Redesigning a minibinder against nucleoside-diphosphate kinase

The target is nucleoside-diphosphate kinase from Pancrustacea.

Target sequence: MSAEKPKVIFVLGGPGAGKGTQCANIVKAMIESSKNKFLIDGFPRSKDNMEGWERQMGSKVNLRCVFFFDCTDQICVDRCLKRGLAGSGRTDDNEESLRKRLLTYQRETMPIIMHYESLGLVRKIDAAKPEEEVFEEIKVIFKEFDAE

Starting binder: QEELLLKIDYKGPFYPIEVFNTKDNFSSKNGIIVIKVPADDDDSKKDFEILINILEVLISASKNPDFTYEEFYEKLKKYKKFNYNFVKYYFSQ

Co-folded model of the target and the binder:
């Protein structure tokens, strides 16, 4: 019984779920914890990713949890379009393209999240909340990890 | 206070790696390693294998308190599709 394997955290959520901002907040919380080492944002995204990960890394690391940043498709689309309008009106940020990415996410990534949820590993975060409230929730989760 | 120790920009499958130091420690043993997988639709088997190989190098290095940026680079340059620029915490001059 020894598990000096490095701790890994996955971060998943659809396009527009705010993962980038919250990854920075997760890193801030991880700096205050001595037990977590790796944060992988946007992986695994498919069954092939998950199966390969489990085959090659399952004995080498300890998957601590999967943060799932959950928000409705409409919120995700609205956030991506607002970001595109503020940026440059890039052609790849139109609504049709975003909804195709959301469809791919629902088809390929949500089953992965459901798999990890069946293992008790998912921490679902309501990404529609204000950033500061999400950050407080993240800090509480890491305090719980440190107490274990 | 978080400090960026290392940022690797890839030309290929865009896996930026960022290592953040803890406030009072300047070593890979205490740093947080962040890997951001781009949200594009071109996720492929080769991208996954590159990610796994990077992680294996980082896990091995994380058990070495003398880990250096040069050691990280030397271990990773053998992956011919891996292309990066080192960016140190204090960016130079």
């Amino acid at each position: 019984m020894s598990a000096e394997k490095p701790k890994v955290i996955f971060v998943l959520g659809g396009p527009g779920a705010g993962k980038g901002t919250q990854c920075a907040n997760i890193v801030k919380a991880m700096i205050e914890s001595s037990k977590n080492k790796f944060l992988i944002d946007g992986f695994p995204r498919s069954k092939d990713n998950m199966e390969g990960w489990e085959r090659q890394m399952g004995s080498k690391v300890n998957l601590r949890c999967v943060f799932f940043f959950d928000c409705t498709d409409q919120i995700c689309v609205d956030r991506c379009l607002k970001r595109g309008l503020a940026g440059s009106g890039r052609t790849d940020d139109n609504e049709e393209s975003l909804r195709k990415r959301l469809l791919t996410y629902q088809r390929e990534t949500m089953p992965i999240i459901m798999h990890y949820e069946s293992l008790g590993l998912v921490r679902k975060i309501d990404a529609a909340k204000p950033e500061e409230e999400v950050f407080e929730e993240i800090k509480v989760i890491f305090k719980e990890f440190d107490a274990e | 206070q978080e400090e960026l120790l290392l940022k690797i920009d890839y030309k290929g499958p865009f896996y930026p790696i960022e290592v953040f130091n803890t406030k009072d420690n300047f070593s890979s043993k205490n740093g947080i390693i962040v890997i951001k997988v781009p949200a594009d639709d071109d996720d492929s088997k080769k991208d996954f294998e590159i990610l796994i190989n990077i992680l294996e190098v980082l896990i091995s290095a994380s058990k070495n308190p003398d880990f250096t940026y040069e050691e990280f680079y030397e271990k990773l340059k053998k992956y011919k599709k891996f292309n990066y620029n080192f960016v140190k915490y204090y960016f130079s001059q």

All structures and binding changes here are computational predictions, not experimental observations.

Step 1. The mutation p.Ala39Glu changes a binder loop residue that only grazes target Arg45 and Arg101. Predicted binding is stronger than for the starting binder, so this design becomes the reference, the best so far and the base for further mutations. Glu39 forms salt bridges with target Lys19 and Arg101 and rests against Pro15. The likely benefit is an acidic side chain long enough to reach this basic patch.

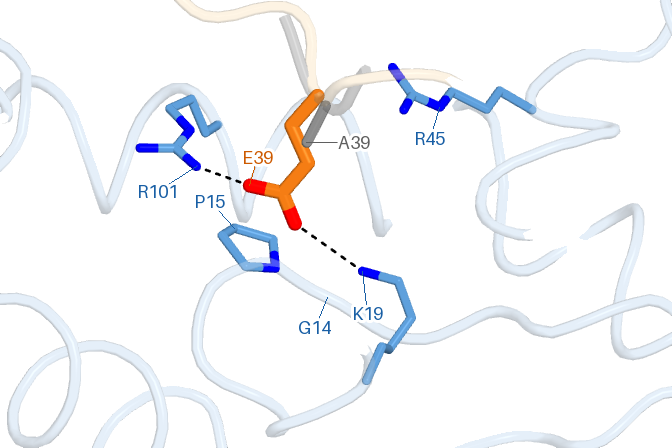
Binder p.Ala39Glu, with the old side chain gray, the new one orange, and target residues including Pro15, Lys19, Arg45 and Arg101 blue. These views use one predicted model apiece and draw its polar contacts as dashes; the text counts only contacts that most of the models share.

Step 2. In the binder's first helix, p.Glu49Asp shortens a side chain with no lasting hold on the target. It comes out ahead in the prediction and joins Glu39 in the reference. Asp49 finds no stable partner either. Binder Ile33 picks up contact with target Lys37, but the contacts do not clearly explain the gain.

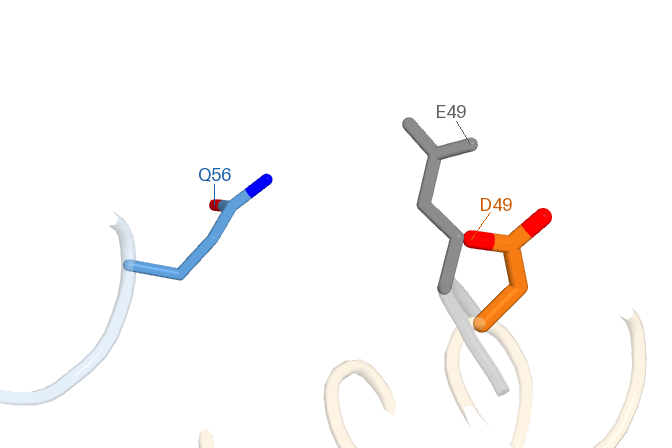
Binder p.Glu49Asp, shown with target Gln56.

Step 3. In the same helix, p.Ile52Gln replaces a residue lying against target Gln56 and Met57. Predicted binding weakens, and Ile52 stays. The glutamine touches and hydrogen-bonds to target Gln56 but loses Met57. A hydrogen bond that must compete with water is probably poor compensation for hydrophobic packing.

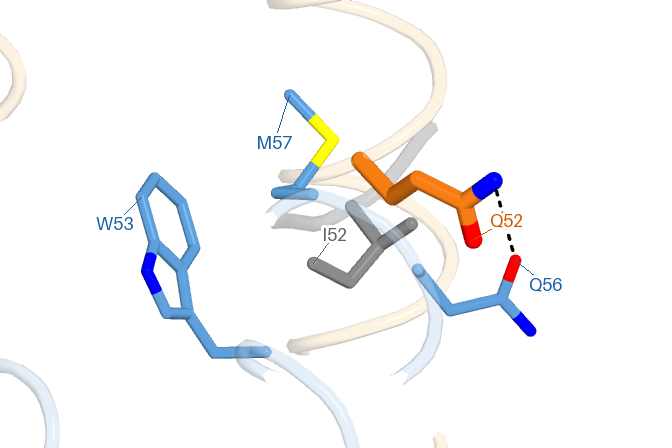
Binder p.Ile52Gln beside target Trp53, Gln56 and Met57.

Step 4. On the binder's third strand, p.Lys36Leu swaps out a lysine that just brushes target Asp41. The variant falls behind the reference in the prediction. Leu36 does settle against that aspartate, and binder Thr22 gains contact with target Ile31. A positive charge may suit this acidic neighbor better than a hydrocarbon does, even without a steady salt bridge.

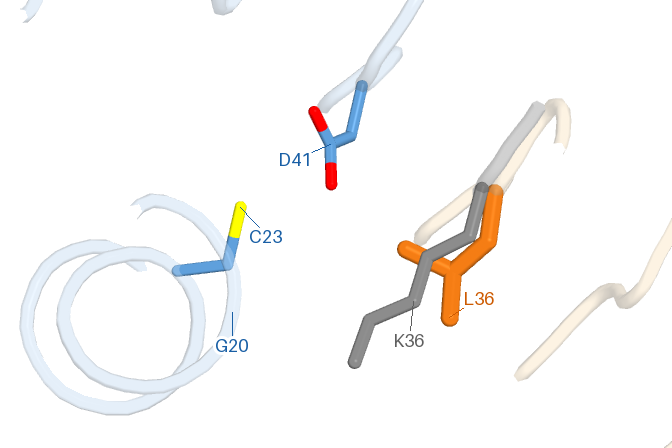
Binder p.Lys36Leu with target Gly20, Cys23 and Asp41.

Step 5. The mutation p.Lys45Arg keeps the charge of a binder loop residue that has no regular target partner. Predicted binding is weaker, so the reference stands. Arg45 on the binder reaches target Glu108 for a salt bridge, while the backbone hydrogen bond from binder Phe26 to target Lys37 disappears. Whether that loss is the cause is unclear, but a new salt bridge evidently need not improve a design.

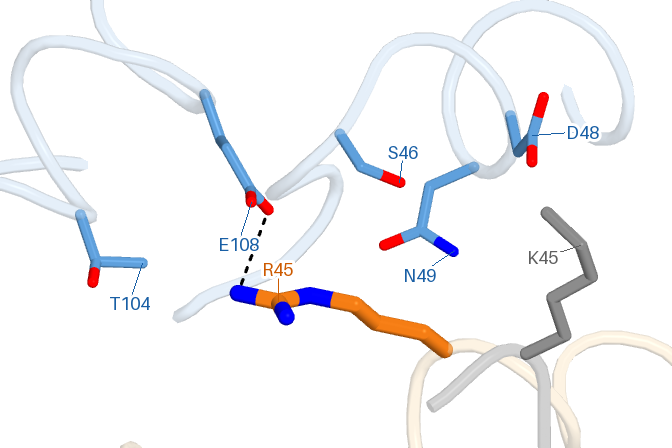
Binder p.Lys45Arg amid target residues including Asp48, Asn49, Thr104 and Glu108.

Step 6. With p.Ser27Thr, a methyl group is added to a binder loop residue in faint contact with target Lys37. This design comes out behind in the prediction. Thr27 makes no consistent contact, the backbone hydrogen bond to target Lys37 passes from binder Phe26 to Lys29, and binder Ile33 and Ile35 lose some packing. The branched side chain may favor a different loop shape.

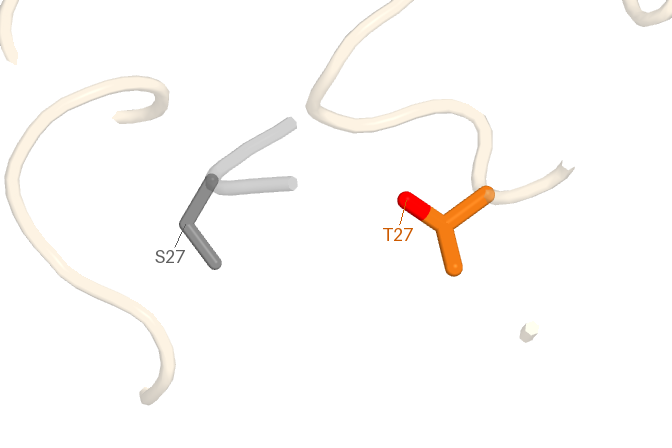
Binder p.Ser27Thr, with the old binder laid onto the new pose and no target residue near enough to draw.

Step 7. The mutation p.Val37Glu alters a third-strand residue that pairs with the backbone of target Asp41 and leans on Phe43. The prediction puts it behind the reference. Glu37 keeps the backbone bond and forms salt bridges with target Lys19 and Arg45, but leaves Phe43 and sits near the like charge of Asp41. The pose shifts, and binder Glu39 loses its bridge to target Lys19. Repulsion, lost packing and competition between the two glutamates plausibly outweigh the new bridges.

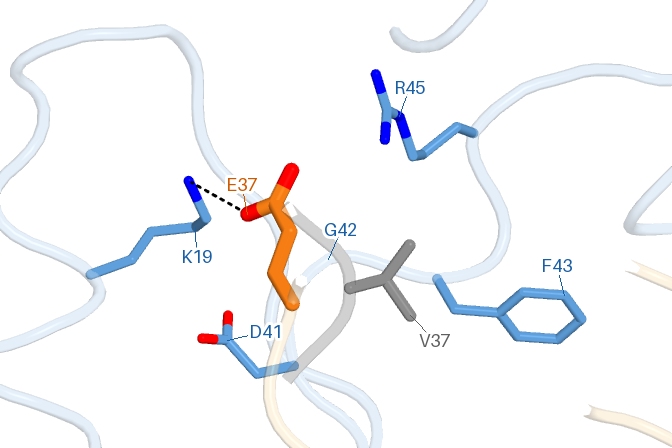
Binder p.Val37Glu with target Lys19, Asp41, Gly42, Phe43 and Arg45.

Step 8. On the same strand, p.Ile35Gln replaces a residue whose backbone bonds to target Leu39 and Asp41 and whose side chain meets Ile40. Predicted binding is far weaker, and Ile35 is retained. Gln35 preserves those contacts, although binder Phe26, Gly31 and Ile33 lose interactions with target Lys37. The likely cost is a polar amide in a hydrophobic spot, where it gives up water without finding a hydrogen-bond partner.

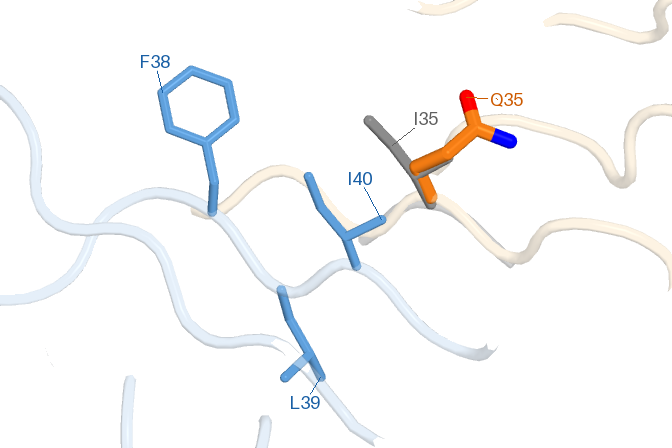
Binder p.Ile35Gln opposite target Phe38, Leu39 and Ile40.

Step 9. In the loop before that strand, p.Asn30Ser shrinks a binder residue that does not reliably touch the target. It ends up behind in the prediction and is dropped. Ser30 is equally unengaged and nothing changes elsewhere, so the contacts offer no explanation.

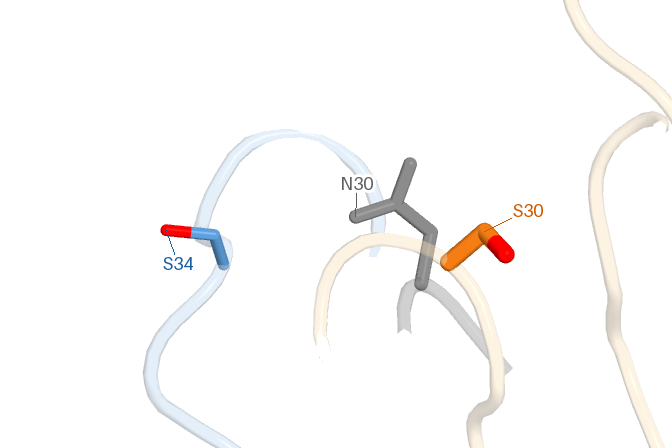
Binder p.Asn30Ser near target Ser34.

Step 10. The mutation p.Ile35Met returns to the strand residue that pairs with target Leu39 and Asp41 and touches Ile40. Predicted binding is weaker than for the reference, though the drop is smaller than with glutamine. Met35 holds the backbone bonds but loses the Ile40 contact. Together, the two variants suggest that both hydrophobicity and isoleucine's strand-friendly beta branch matter here.

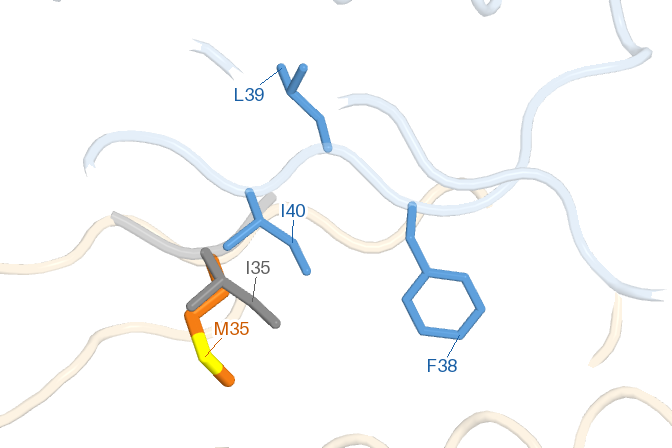
Binder p.Ile35Met alongside target Phe38, Leu39 and Ile40.

Step 11. With p.Val37Leu, the binder residue that bonds to the backbone of target Asp41 and contacts Phe43 grows by one carbon. The result is weaker predicted binding, so Val37 stays. Leu37 keeps both interactions, while others come and go, including a lost contact between binder Ile59 and target Met57. Like glutamate, leucine is longer than valine and lacks its beta branch, which may make it a poorer fit.

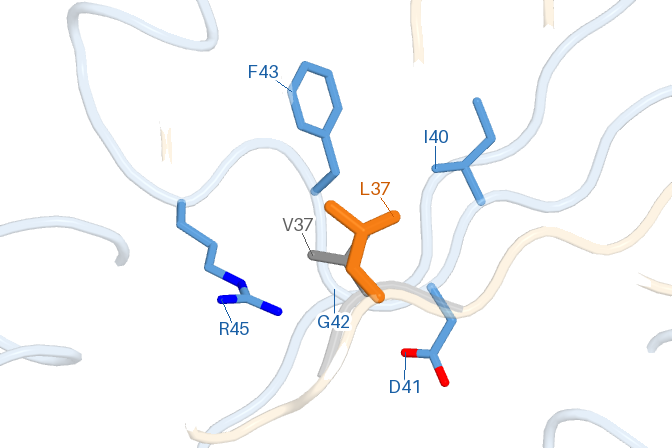
Binder p.Val37Leu with target residues including Ile40, Asp41 and Phe43.

Step 12. The mutation p.Lys36Ala trims the strand lysine that lies just within reach of target Asp41. The design comes out behind the reference in the prediction. Ala36 likewise only skims the aspartate, and binder Ile33 and Ile35 lose packing against target Lys37 and Ile40. Since both leucine and alanine fall short, the missing positive charge is a reasonable shared explanation.

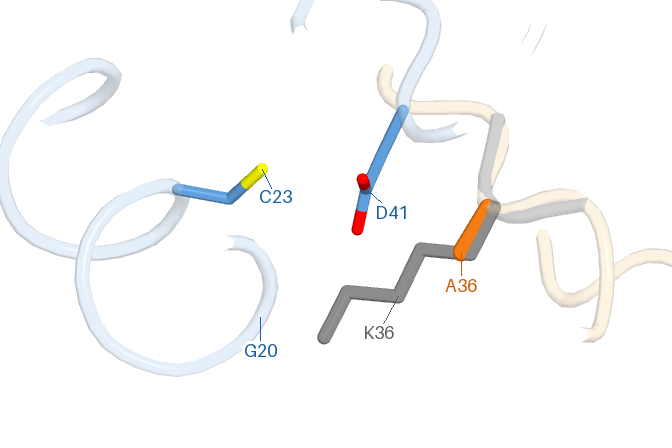
Binder p.Lys36Ala near target Gly20, Cys23 and Asp41.

Step 13. Two mutations arrive together, p.Ile32Val and p.Asn53Thr. Binder Ile32, on the third strand, rests on target Met30 and Ile31, while Asn53 in the first helix has no settled contact. Predicted binding is far stronger, and both enter the reference. Val32 keeps its predecessor's partners and adds target Val27, whereas Thr53 remains unengaged. Binder Tyr15 gains a hydrogen bond to target Asn49, though some strand packing and the bridge from binder Glu39 to target Lys19 are lost. Valine may seat better against the target helix, but neither mutation is tested alone, so the credit cannot be assigned.

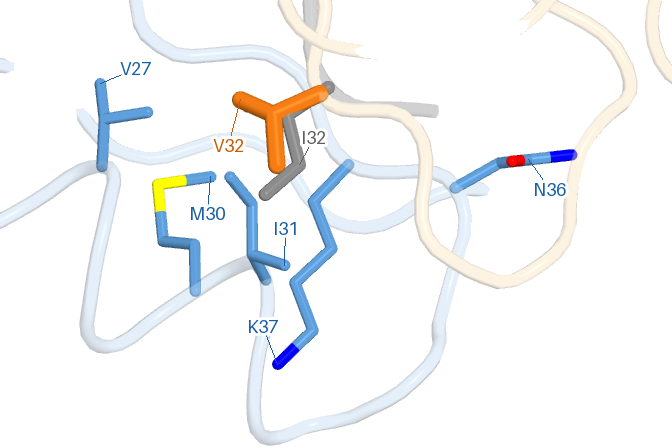
Binder p.Ile32Val with target residues including Val27, Met30 and Ile31.

Step 14. This step combines p.Val37Arg and p.Asp43Pro. In the reference, binder Val37 touches target Phe43 and makes backbone hydrogen bonds to Asp41 and Arg45, while binder loop residue Asp43 forms a salt bridge with that same arginine. The pair comes out far behind in the prediction and is discarded. Arg37 hydrogen-bonds to target Asn49 but presses its charge against target Arg45. Pro43 cannot form the salt bridge, and binder Tyr15 loses its bond to target Asn49. Trading attraction for repulsion around target Arg45 probably hurts, although the two mutations cannot be separated.

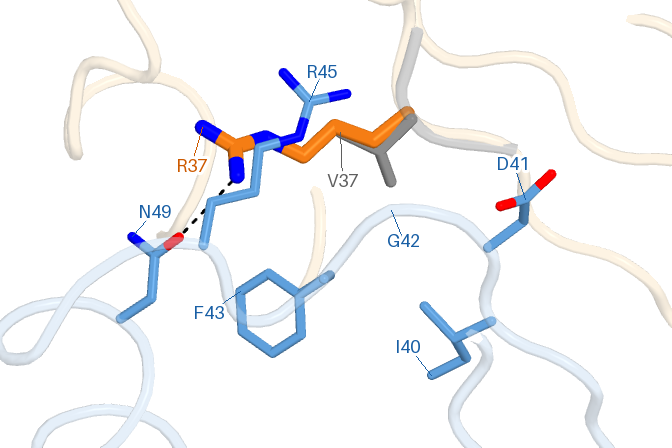
Binder p.Val37Arg with target residues including Asp41, Phe43, Arg45 and Asn49.

Step 15. In the first helix, p.Leu55Met changes a binder residue nestled among target Phe38, Ile40 and Trp53. Predicted binding is weaker, and Leu55 stays. Met55 keeps the two aromatic partners but exchanges target Ile40 for Met57. Binder Glu39 regains its bridge to target Lys19, while binder Val37 and Asp43 lose their links to target Arg45, and binder Tyr15 its link to target Asn49. The more flexible methionine may fill this hydrophobic site less snugly.

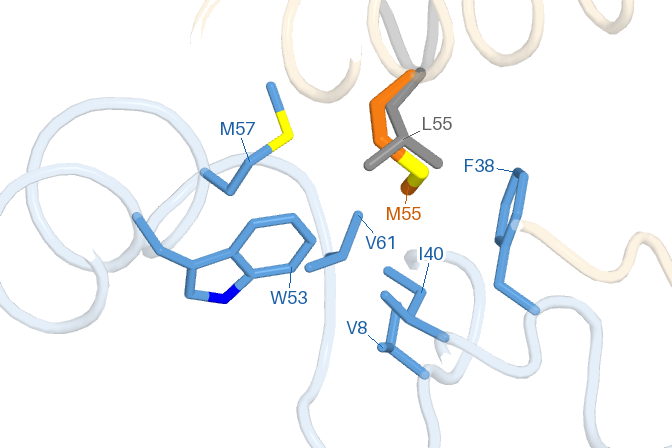
Binder p.Leu55Met among target residues including Phe38, Ile40, Trp53 and Met57.

The best design overall is the one from step 13, carrying p.Ile32Val, p.Ala39Glu, p.Glu49Asp and p.Asn53Thr. Its predicted binding is far stronger than the starting binder's, and its interface is modelled with confidence.

Final binder: QEELLLKIDYKGPFYPIEVFNTKDNFSSKNGVIVIKVPEDDDDSKKDFDILITILEVLISASKNPDFTYEEFYEKLKKYKKFNYNFVKYYFSQ

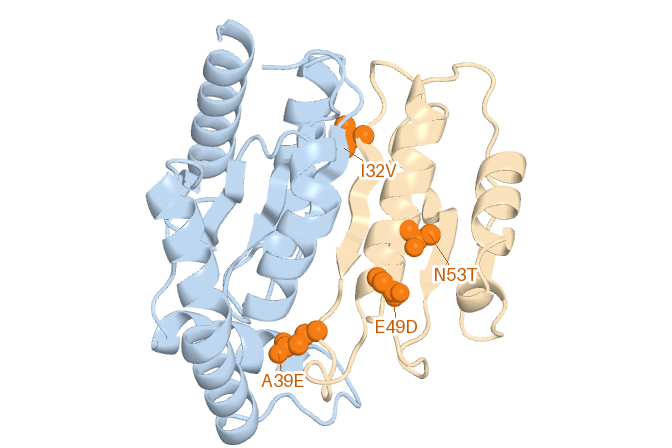
The final complex, with the target pale blue, the binder pale orange, and side chains that differ from the start as orange spheres.

For this target, the predictions favor a binder strand that pairs with the target's own, using the backbones of binder Ile33, Ile35 and Val37 against target Lys37, Leu39 and Asp41. Beta-branched hydrophobic side chains do best among those tried at binder positions 35 and 37. Valine at 32 fits against target Val27, Met30 and Ile31, although its support is shared with binder Thr53.

They also favor a hydrophobic helix face, with binder Phe48, Leu51, Ile52, Leu55, Leu58 and Ile59 covering the patch around target Phe38, Ile40, Phe43, Trp53 and Met57. Around this core the charges are complementary: binder Glu39 meets target Arg101, binder Asp43 meets target Arg45, binder Glu56 meets target Lys60, and binder Lys36 is worth keeping near target Asp41. Aspartate is preferred at binder position 49 for no evident reason.

The predictions disfavor glutamine at binder positions 35 and 52, methionine at 35 and 55, longer or charged residues at 37, and even the mild loop swaps tried at 27, 30 and 45. An extra salt bridge or hydrogen bond tends not to pay when it displaces existing hydrophobic packing or brings like charges together.